Teaching a nanobody to hold an acetyltransferase helix

Look first at Y99, a tyrosine on a helix of our target, an N-acetyltransferase domain protein. Its broad aromatic ring offers a binder a greasy face with a polar edge. Around it on the helices lie D98, Q102, L103, K105, T106 and H107, with N108 just beyond. F3, Q4 and I5 form a second patch nearby. Enzymes of this family move an acetyl group from acetyl-CoA onto an amine.

The target chain reads: MSFQIREATIDDIDALCSLTKELKGSSISYEDMNNRLQFVQMSPFDFLYVYEEEETIFGLLGFRIRENLEDVTRYGEISIISVDSTIRRKGIGQVLMDYAEQLAKTHNCIGTWLVSGTNRLEAHPFYKKLGYEVNGYRFVKYF

Our binder is a nanobody, a single antibody domain that reaches out with three loops, CDR1 to CDR3. It starts as: QVQLQESGGGLVQPGGSLRLSCAASGTSIRNHLMGWYRQAPGKERELVASITKQDPTGYAESVEGRFTISRDNVKNTLYLQMNSLKPEDTAMYYCRDVNTNSWGQGTQVTVSS

Predicted structure:
Amino acid sequence: MSFQIREATIDDIDALCSLTKELKGSSISYEDMNNRLQFVQMSPFDFLYVYEEEETIFGLLGFRIRENLEDVTRYGEISIISVDSTIRRKGIGQVLMDYAEQLAKTHNCIGTWLVSGTNRLEAHPFYKKLGYEVNGYRFVKYF
Amino acid sequence: QVQLQESGGGLVQPGGSLRLSCAASGTSIRNHLMGWYRQAPGKERELVASITKQDPTGYAESVEGRFTISRDNVKNTLYLQMNSLKPEDTAMYYCRDVNTNSWGQGTQVTVSS
């Protein structure tokens, strides 16, 4: 089975809403998702991709370029990754991670990083198998 | 069906130049993340040069300044211009379309004195 990774378009809004609902547990309206897609499309530092097989979207990948001030280097941030839970195809997540890493290298990033919530214990072994290390904490404050 | 066909490899003396081509069919490479990789005997395949629809291009440190990746969207072809070739550049060179995870069969580059 062949697949394609490509940039998300307005025709993908329903799939984007579905895949983010699986990840976040709450729905985003078509209009709100369209506004978010437009923001990404206007940003030189944000990218949104979809994984497509036979005109069906089974995954999404958000990517950001993060500049470092102190070292004159940059990282590629994987800002969101979601794979359709109803499709038990092994390796879609790995394909998306491989794409992100190659994209980071093309942008001369020194590496990639992501934040995985403490409650996502089953995702952590996946990232560790891909060579990711845990080296810090995210501190959050709400207003 | 995506197909990638490399050409342009060969035997060259140190300091020489070669231009590799990768003709793509079954997809447009215009907006794709494309790369040239190489594999020397006994070593792992390594990324040499890459290009996306948006600037920039990326290069391995060992080839920066000597190699140039480019794309011709009309011919649907990816290129690698290799100048100032060194014996350590000897390898099988592969074209990859990362968006489809497609690989060519490879073209041999041999640099020997």

Residues are numbered straight along each chain, not by an antibody scheme. The structures and binding effects here are all computed; they are plausible, but nobody has measured them.

In the starting model, the binder's L33 and V98 cover Y99 and Q102, S50 and T52 meet T106, and R96 forms a salt bridge with D98. N99 bonds to I5, and N101 sits against F3. Now we change things, always working from the best design so far.

Would you expect Y59L together with T100E to help this binder engage the target? No, the pair is predicted to hinder engagement badly, so the start stays our reference. Y59, in CDR2, only grazes the target's N108, and T100, in CDR3, only grazes F3 and Q4. The new model has no trustworthy placement, so we cannot read its contacts. Perhaps a negative charge at 100 suits this spot poorly, but the pair hides which mutation matters.

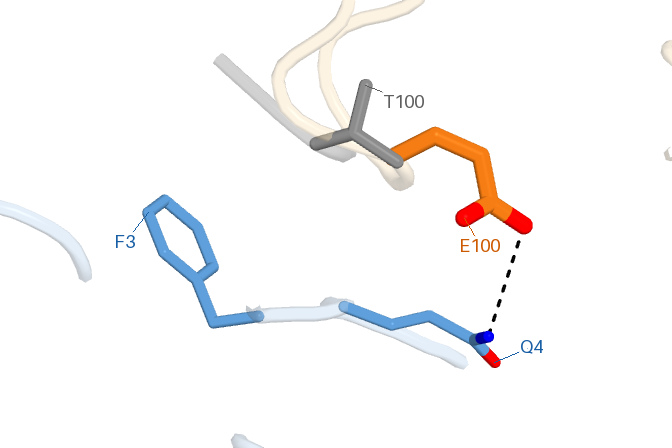
T100E on the binder near the target's F3 and Q4, with the old side chain gray, the new one orange and the target blue. Throughout, dashed lines are the polar contacts of just the one model drawn; the discussion ignores those that don't recur across predictions.

Is K53R with P56V, both in CDR2, an upgrade? Yes, a predicted upgrade, and this becomes the best design so far. K53 forms a salt bridge with the target's E7; R53 keeps it and also rests against E7. V56 stays against H107, as P56 did. Arginine's larger charged group may cover E7 better, though we can't divide the credit between the two.

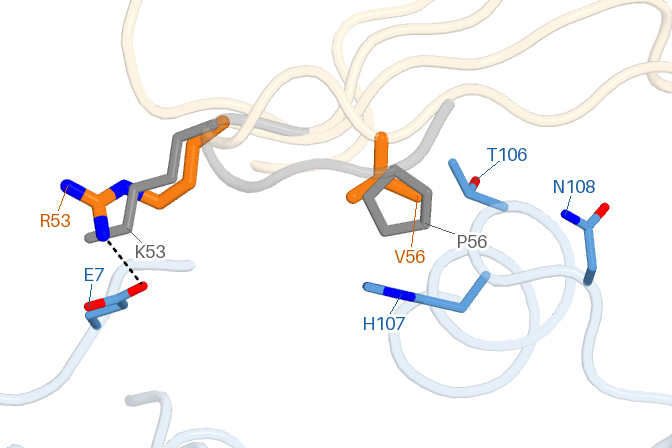
K53R and P56V on the binder, beside the target's E7, T106, H107 and N108.

Does putting big aromatics into CDR3, V98Y and N101W, impair binding of this binder to the target? Yes, binding is predicted to be severely impaired, and we keep the previous design. V98 sits against Y99 and Q102, N101 against F3. With both replaced, the model loses its confident fit. The likely trouble is size: these side chains may be too bulky for the space, at one position or both.

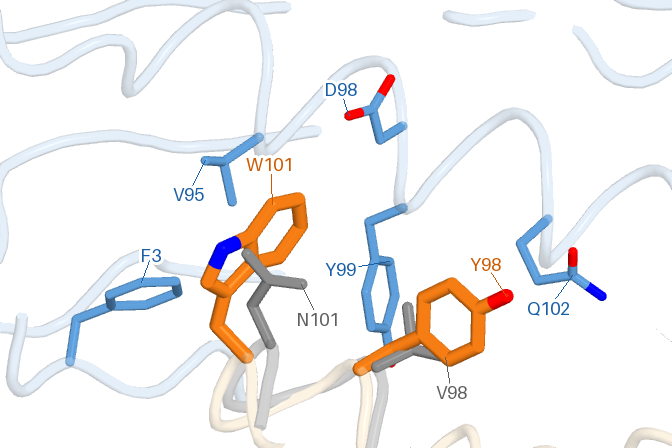
V98Y and N101W on the binder, facing the target's F3, Y99 and Q102.

How would R53F and G58D, two CDR2 mutations, change the interaction with the target? They would weaken it greatly, by prediction, so neither is kept. R53 pairs with E7, and G58 lightly touches T106 and N108. No reliable new pose emerges. Phenylalanine has no charge to offer E7, which may contribute, but the aspartate could equally be to blame.

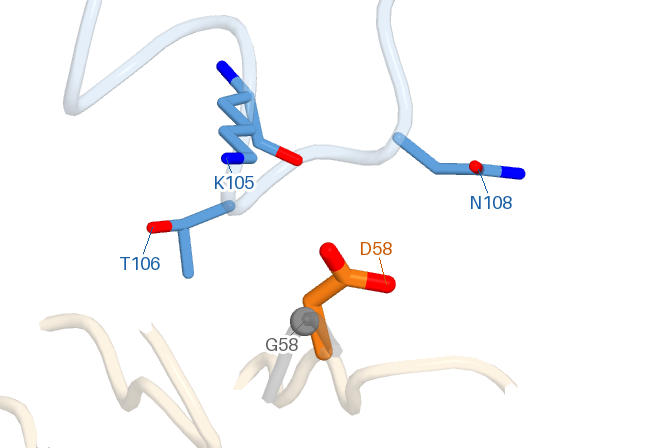
G58D on the binder, near the target's K105, T106 and N108.

Suppose we take that same glycine and try G58S alone. Would you expect it to help? No, predicted engagement seems unaffected, and the best design so far stands. Yet the contacts do change: S58 bonds to the backbone of K105 and to N108, and sits against T106. Meanwhile the binder's L47 lets go of K105. Perhaps the gain and the loss roughly cancel.

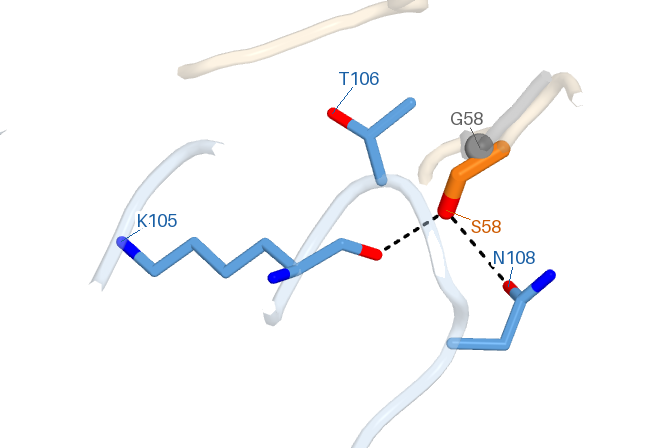
G58S on the binder, beside the target's K105, T106 and N108.

Is H32R in CDR1, joined with V98P in CDR3, an upgrade? No, a steep predicted downgrade, and we set it aside. H32 merely brushes Q4, while V98 covers Y99 and Q102. The altered binder can't be placed with confidence. Proline is rigid and may disturb the CDR3 loop, but the arginine was changed too, so that stays a suspicion.

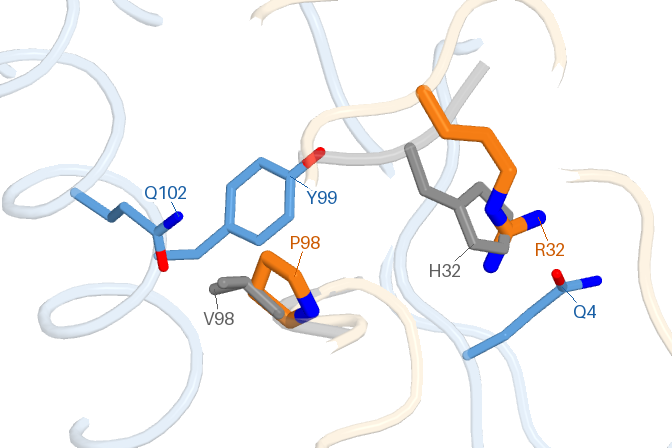
H32R and V98P on the binder, near the target's Q4, Y99 and Q102.

Now bring G58S back, with H32N and T52L alongside. Does this trio impair binding? No, it is predicted to improve it, and all three mutations carry forward. S58 makes the same bonds to K105's backbone and N108. V56 now reaches T106, the backbone of T57 bonds to N108, and N99 bonds to Y99. There are costs: N32 has no steady contact, L52 touches its neighbors only lightly, and R53 leaves E7. Since the serine alone changed little, the benefit probably needs its partners, though which one is unclear.

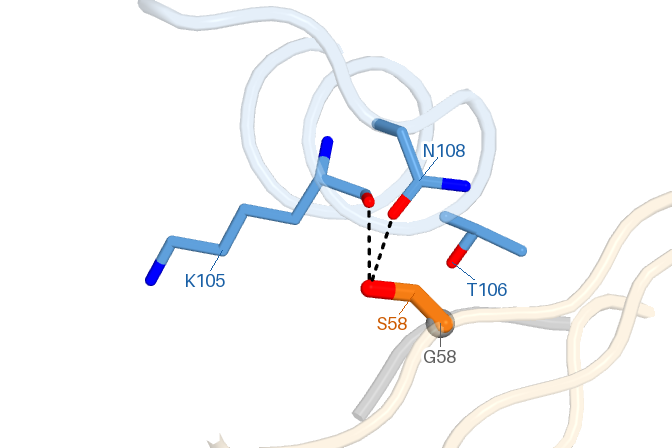
G58S on the binder, shown with the target's K105, T106 and N108.

How would L33Q, a single CDR1 mutation, change the interaction with the target? It would weaken it drastically, the prediction says, so L33 stays. That leucine lies against Y99, Q102, L103 and T106, right at the center of the helix patch. With glutamine the confident pose disappears. Here nothing else changed, so the loss belongs to this mutation; a polar side chain probably makes a poor substitute for a greasy one here.

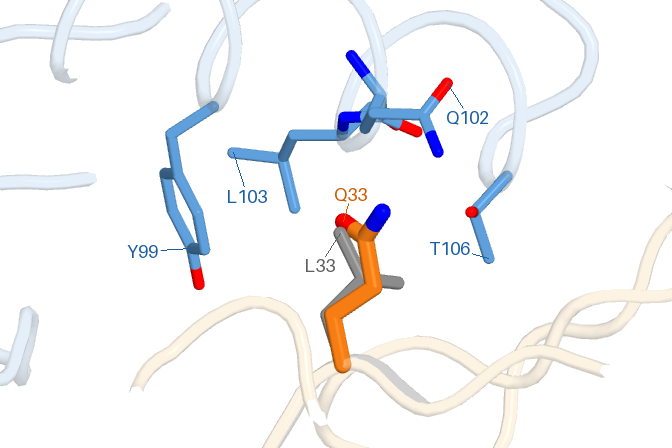
L33Q laid onto the earlier design's pose, near the target's Y99, Q102, L103 and T106.

Would you expect S58L and V98E to help this binder engage the target? No, they should hinder it strongly, as modelled, and the best design so far is unchanged. S58 bonds to N108 and K105's backbone, which leucine's side chain cannot do. V98 is a greasy contact for Y99 and Q102, and glutamate puts a charge there. Either could explain the lost pose.

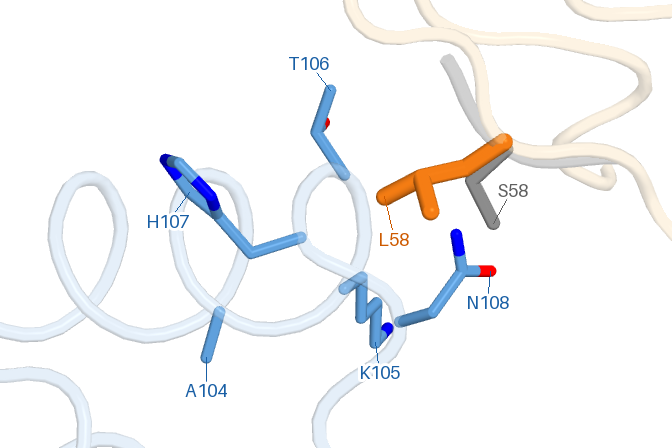
S58L laid onto the earlier design's pose, near the target's K105, T106 and N108.

Is L52T, with V98L and T100I, an upgrade? No, a predicted downgrade, though not a collapse, and we go back. This is instructive, because many contacts survive: T52 sits against T106 and H107, L98 still covers Y99 and Q102, I100 still meets Q4, and R53 regains E7. What goes missing is Y37's bond to Q102 and V56's hold on T106. Those losses may outweigh the gains, but no single mutation can be blamed.

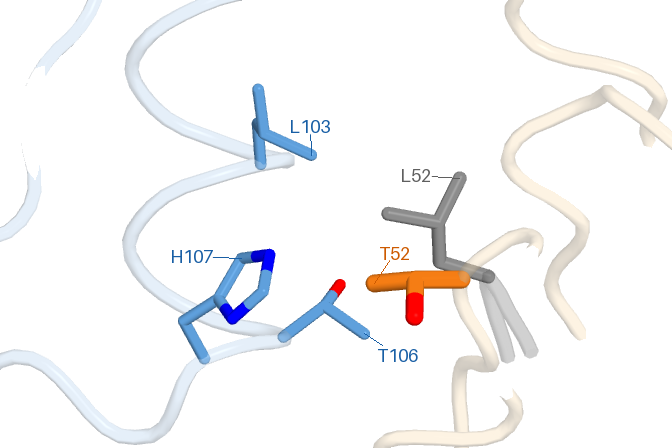
L52T on the binder, beside the target's L103, T106 and H107.

Does L52P with T100N impair binding of this binder to the target? Yes, it is predicted to be impaired heavily, and neither mutation is kept. L52 lightly touches L103, T106 and H107; T100 sits against Q4. The new pose can't be trusted. Proline's stiffness may not suit CDR2 at this point, though T100N might also contribute.

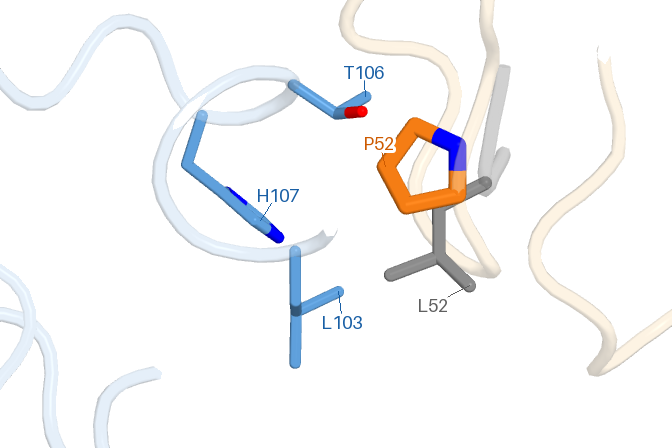
L52P on the binder, near the target's L103, T106 and H107.

How would V56L in CDR2 and N101G in CDR3 change the interaction? They would weaken it, according to the model, so we return to V56 and N101. L56 still covers T106 and H107. G101, having no side chain to speak of, now only skims F3. S50 also loses its packing against T106, and T57's backbone its bond to N108. The smaller contact with F3 is one plausible cause among several.

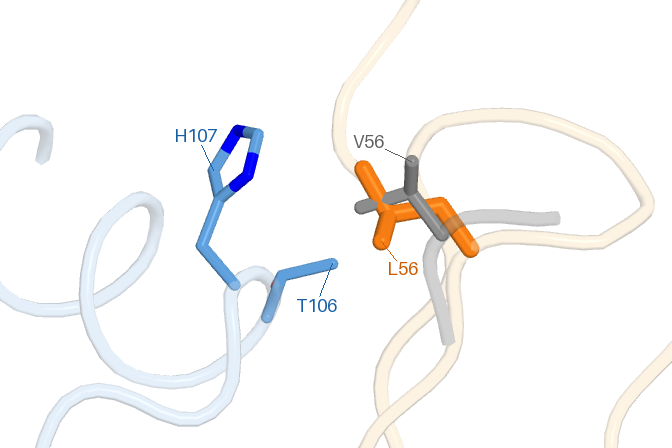
V56L on the binder, facing the target's T106 and H107.

Would you expect L52I and N99S to help? Yes, they should help, by prediction, and they define the new best design so far. I52 settles against L103 and T106, where L52 had only a light touch. S99 gives up N99's side-chain bonds to Y99 and I5's backbone, but keeps the backbone-to-backbone bond with I5. N32 now bonds to Q4, and R53 pairs with E7 again. The better greasy contact at 52 may help, but the pair was tested together.

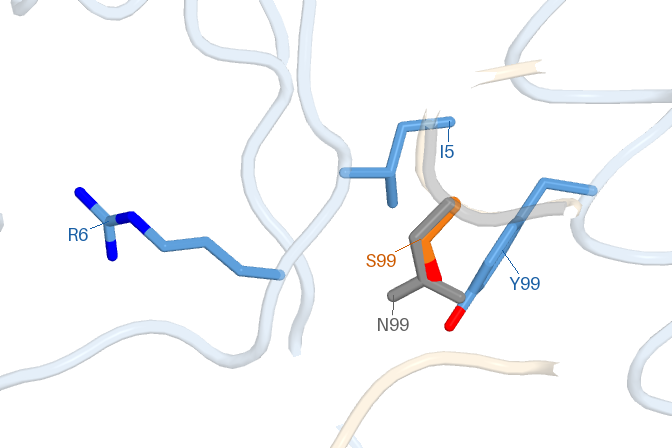
N99S on the binder, near the target's I5 and Y99.

Is V56P, S58G and S99N an upgrade? No, a large predicted downgrade, so all three are dropped. N99 recovers its bonds to Y99 and I5's backbone, yet the design still falls. P56 loses T106, G58 loses its bonds to N108 and K105's backbone, and N32 loses Q4. The lost CDR2 contacts probably matter more than the regained CDR3 ones, though we can't rank them.

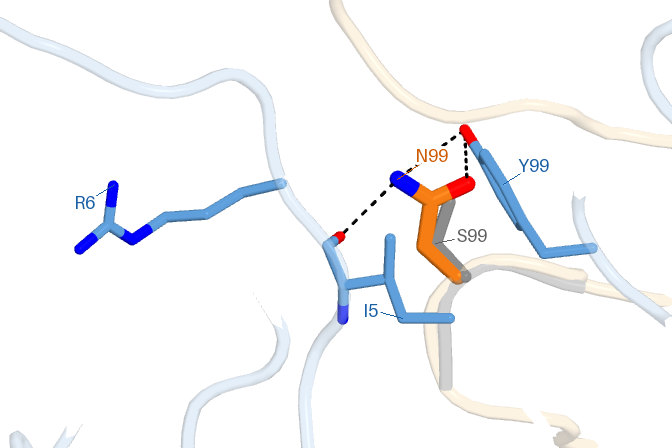
S99N on the binder, beside the target's I5 and Y99.

Does T57Y, a lone CDR2 mutation, impair binding? No, it is predicted to improve it, and Y57 joins the best design so far. Position 57 uses its backbone to bond to N108, before and after. No new contact appears for the tyrosine side chain, and R53's salt bridge with E7 is lost. The contacts simply don't explain the gain.

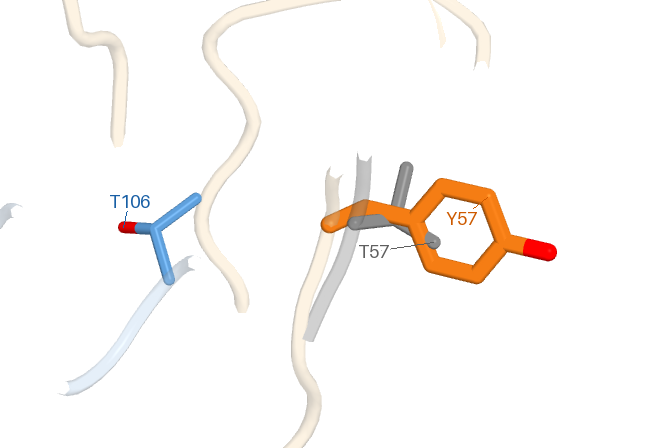
T57Y on the binder, with the target's T106 shown.

That leaves our overall best design, predicted to be far better than the start: QVQLQESGGGLVQPGGSLRLSCAASGTSIRNNLMGWYRQAPGKERELVASIIRQDVYSYAESVEGRFTISRDNVKNTLYLQMNSLKPEDTAMYYCRDVSTNSWGQGTQVTVSS

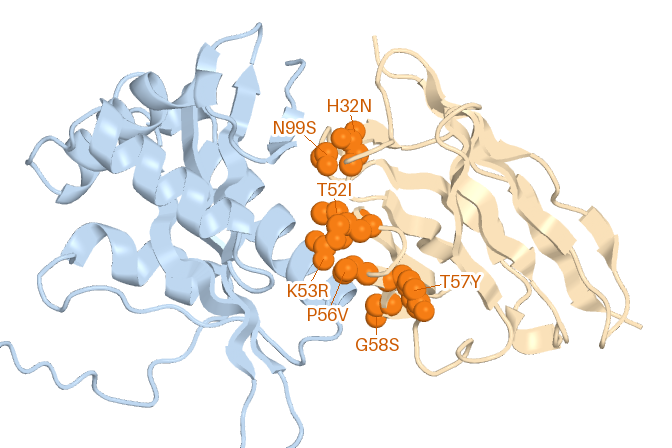
The whole final complex, target pale blue and binder pale orange, with the side chains that differ from the start as orange spheres.

So what does this target want from a binder? The predictions favor a greasy center against Y99, Q102, L103 and T106. Keep leucine at 33, the clearest lesson, since L33Q was tested alone. Keep valine at 98: tyrosine, proline, glutamate and leucine all appeared in weaker designs, though always with company. At 52, isoleucine looks best, and proline is a risk.

Around that center, use small polar groups. Serine at 58 can bond to N108 and K105's backbone, but it paid off only alongside other changes; leucine, aspartate and a return to glycine all came in losing combinations. Serine at 99 suffices if the backbone bond to I5 stays. Valine at 56 serves T106 and H107, and asparagine at 101 suits F3 better than the tryptophan or glycine combinations did. Tyrosine at 57 is favored on its own evidence, for reasons we can't see.

R96 with D98, Y37 with Q102, and S50 with T106 persist in the final model, but were never mutated, so their importance is untested. Arginine at 53 is reasonable near E7, yet its salt bridge comes and goes even among improved designs, so don't lean on it. Above all, be wary of bulk, charge or proline where the binder meets the helix.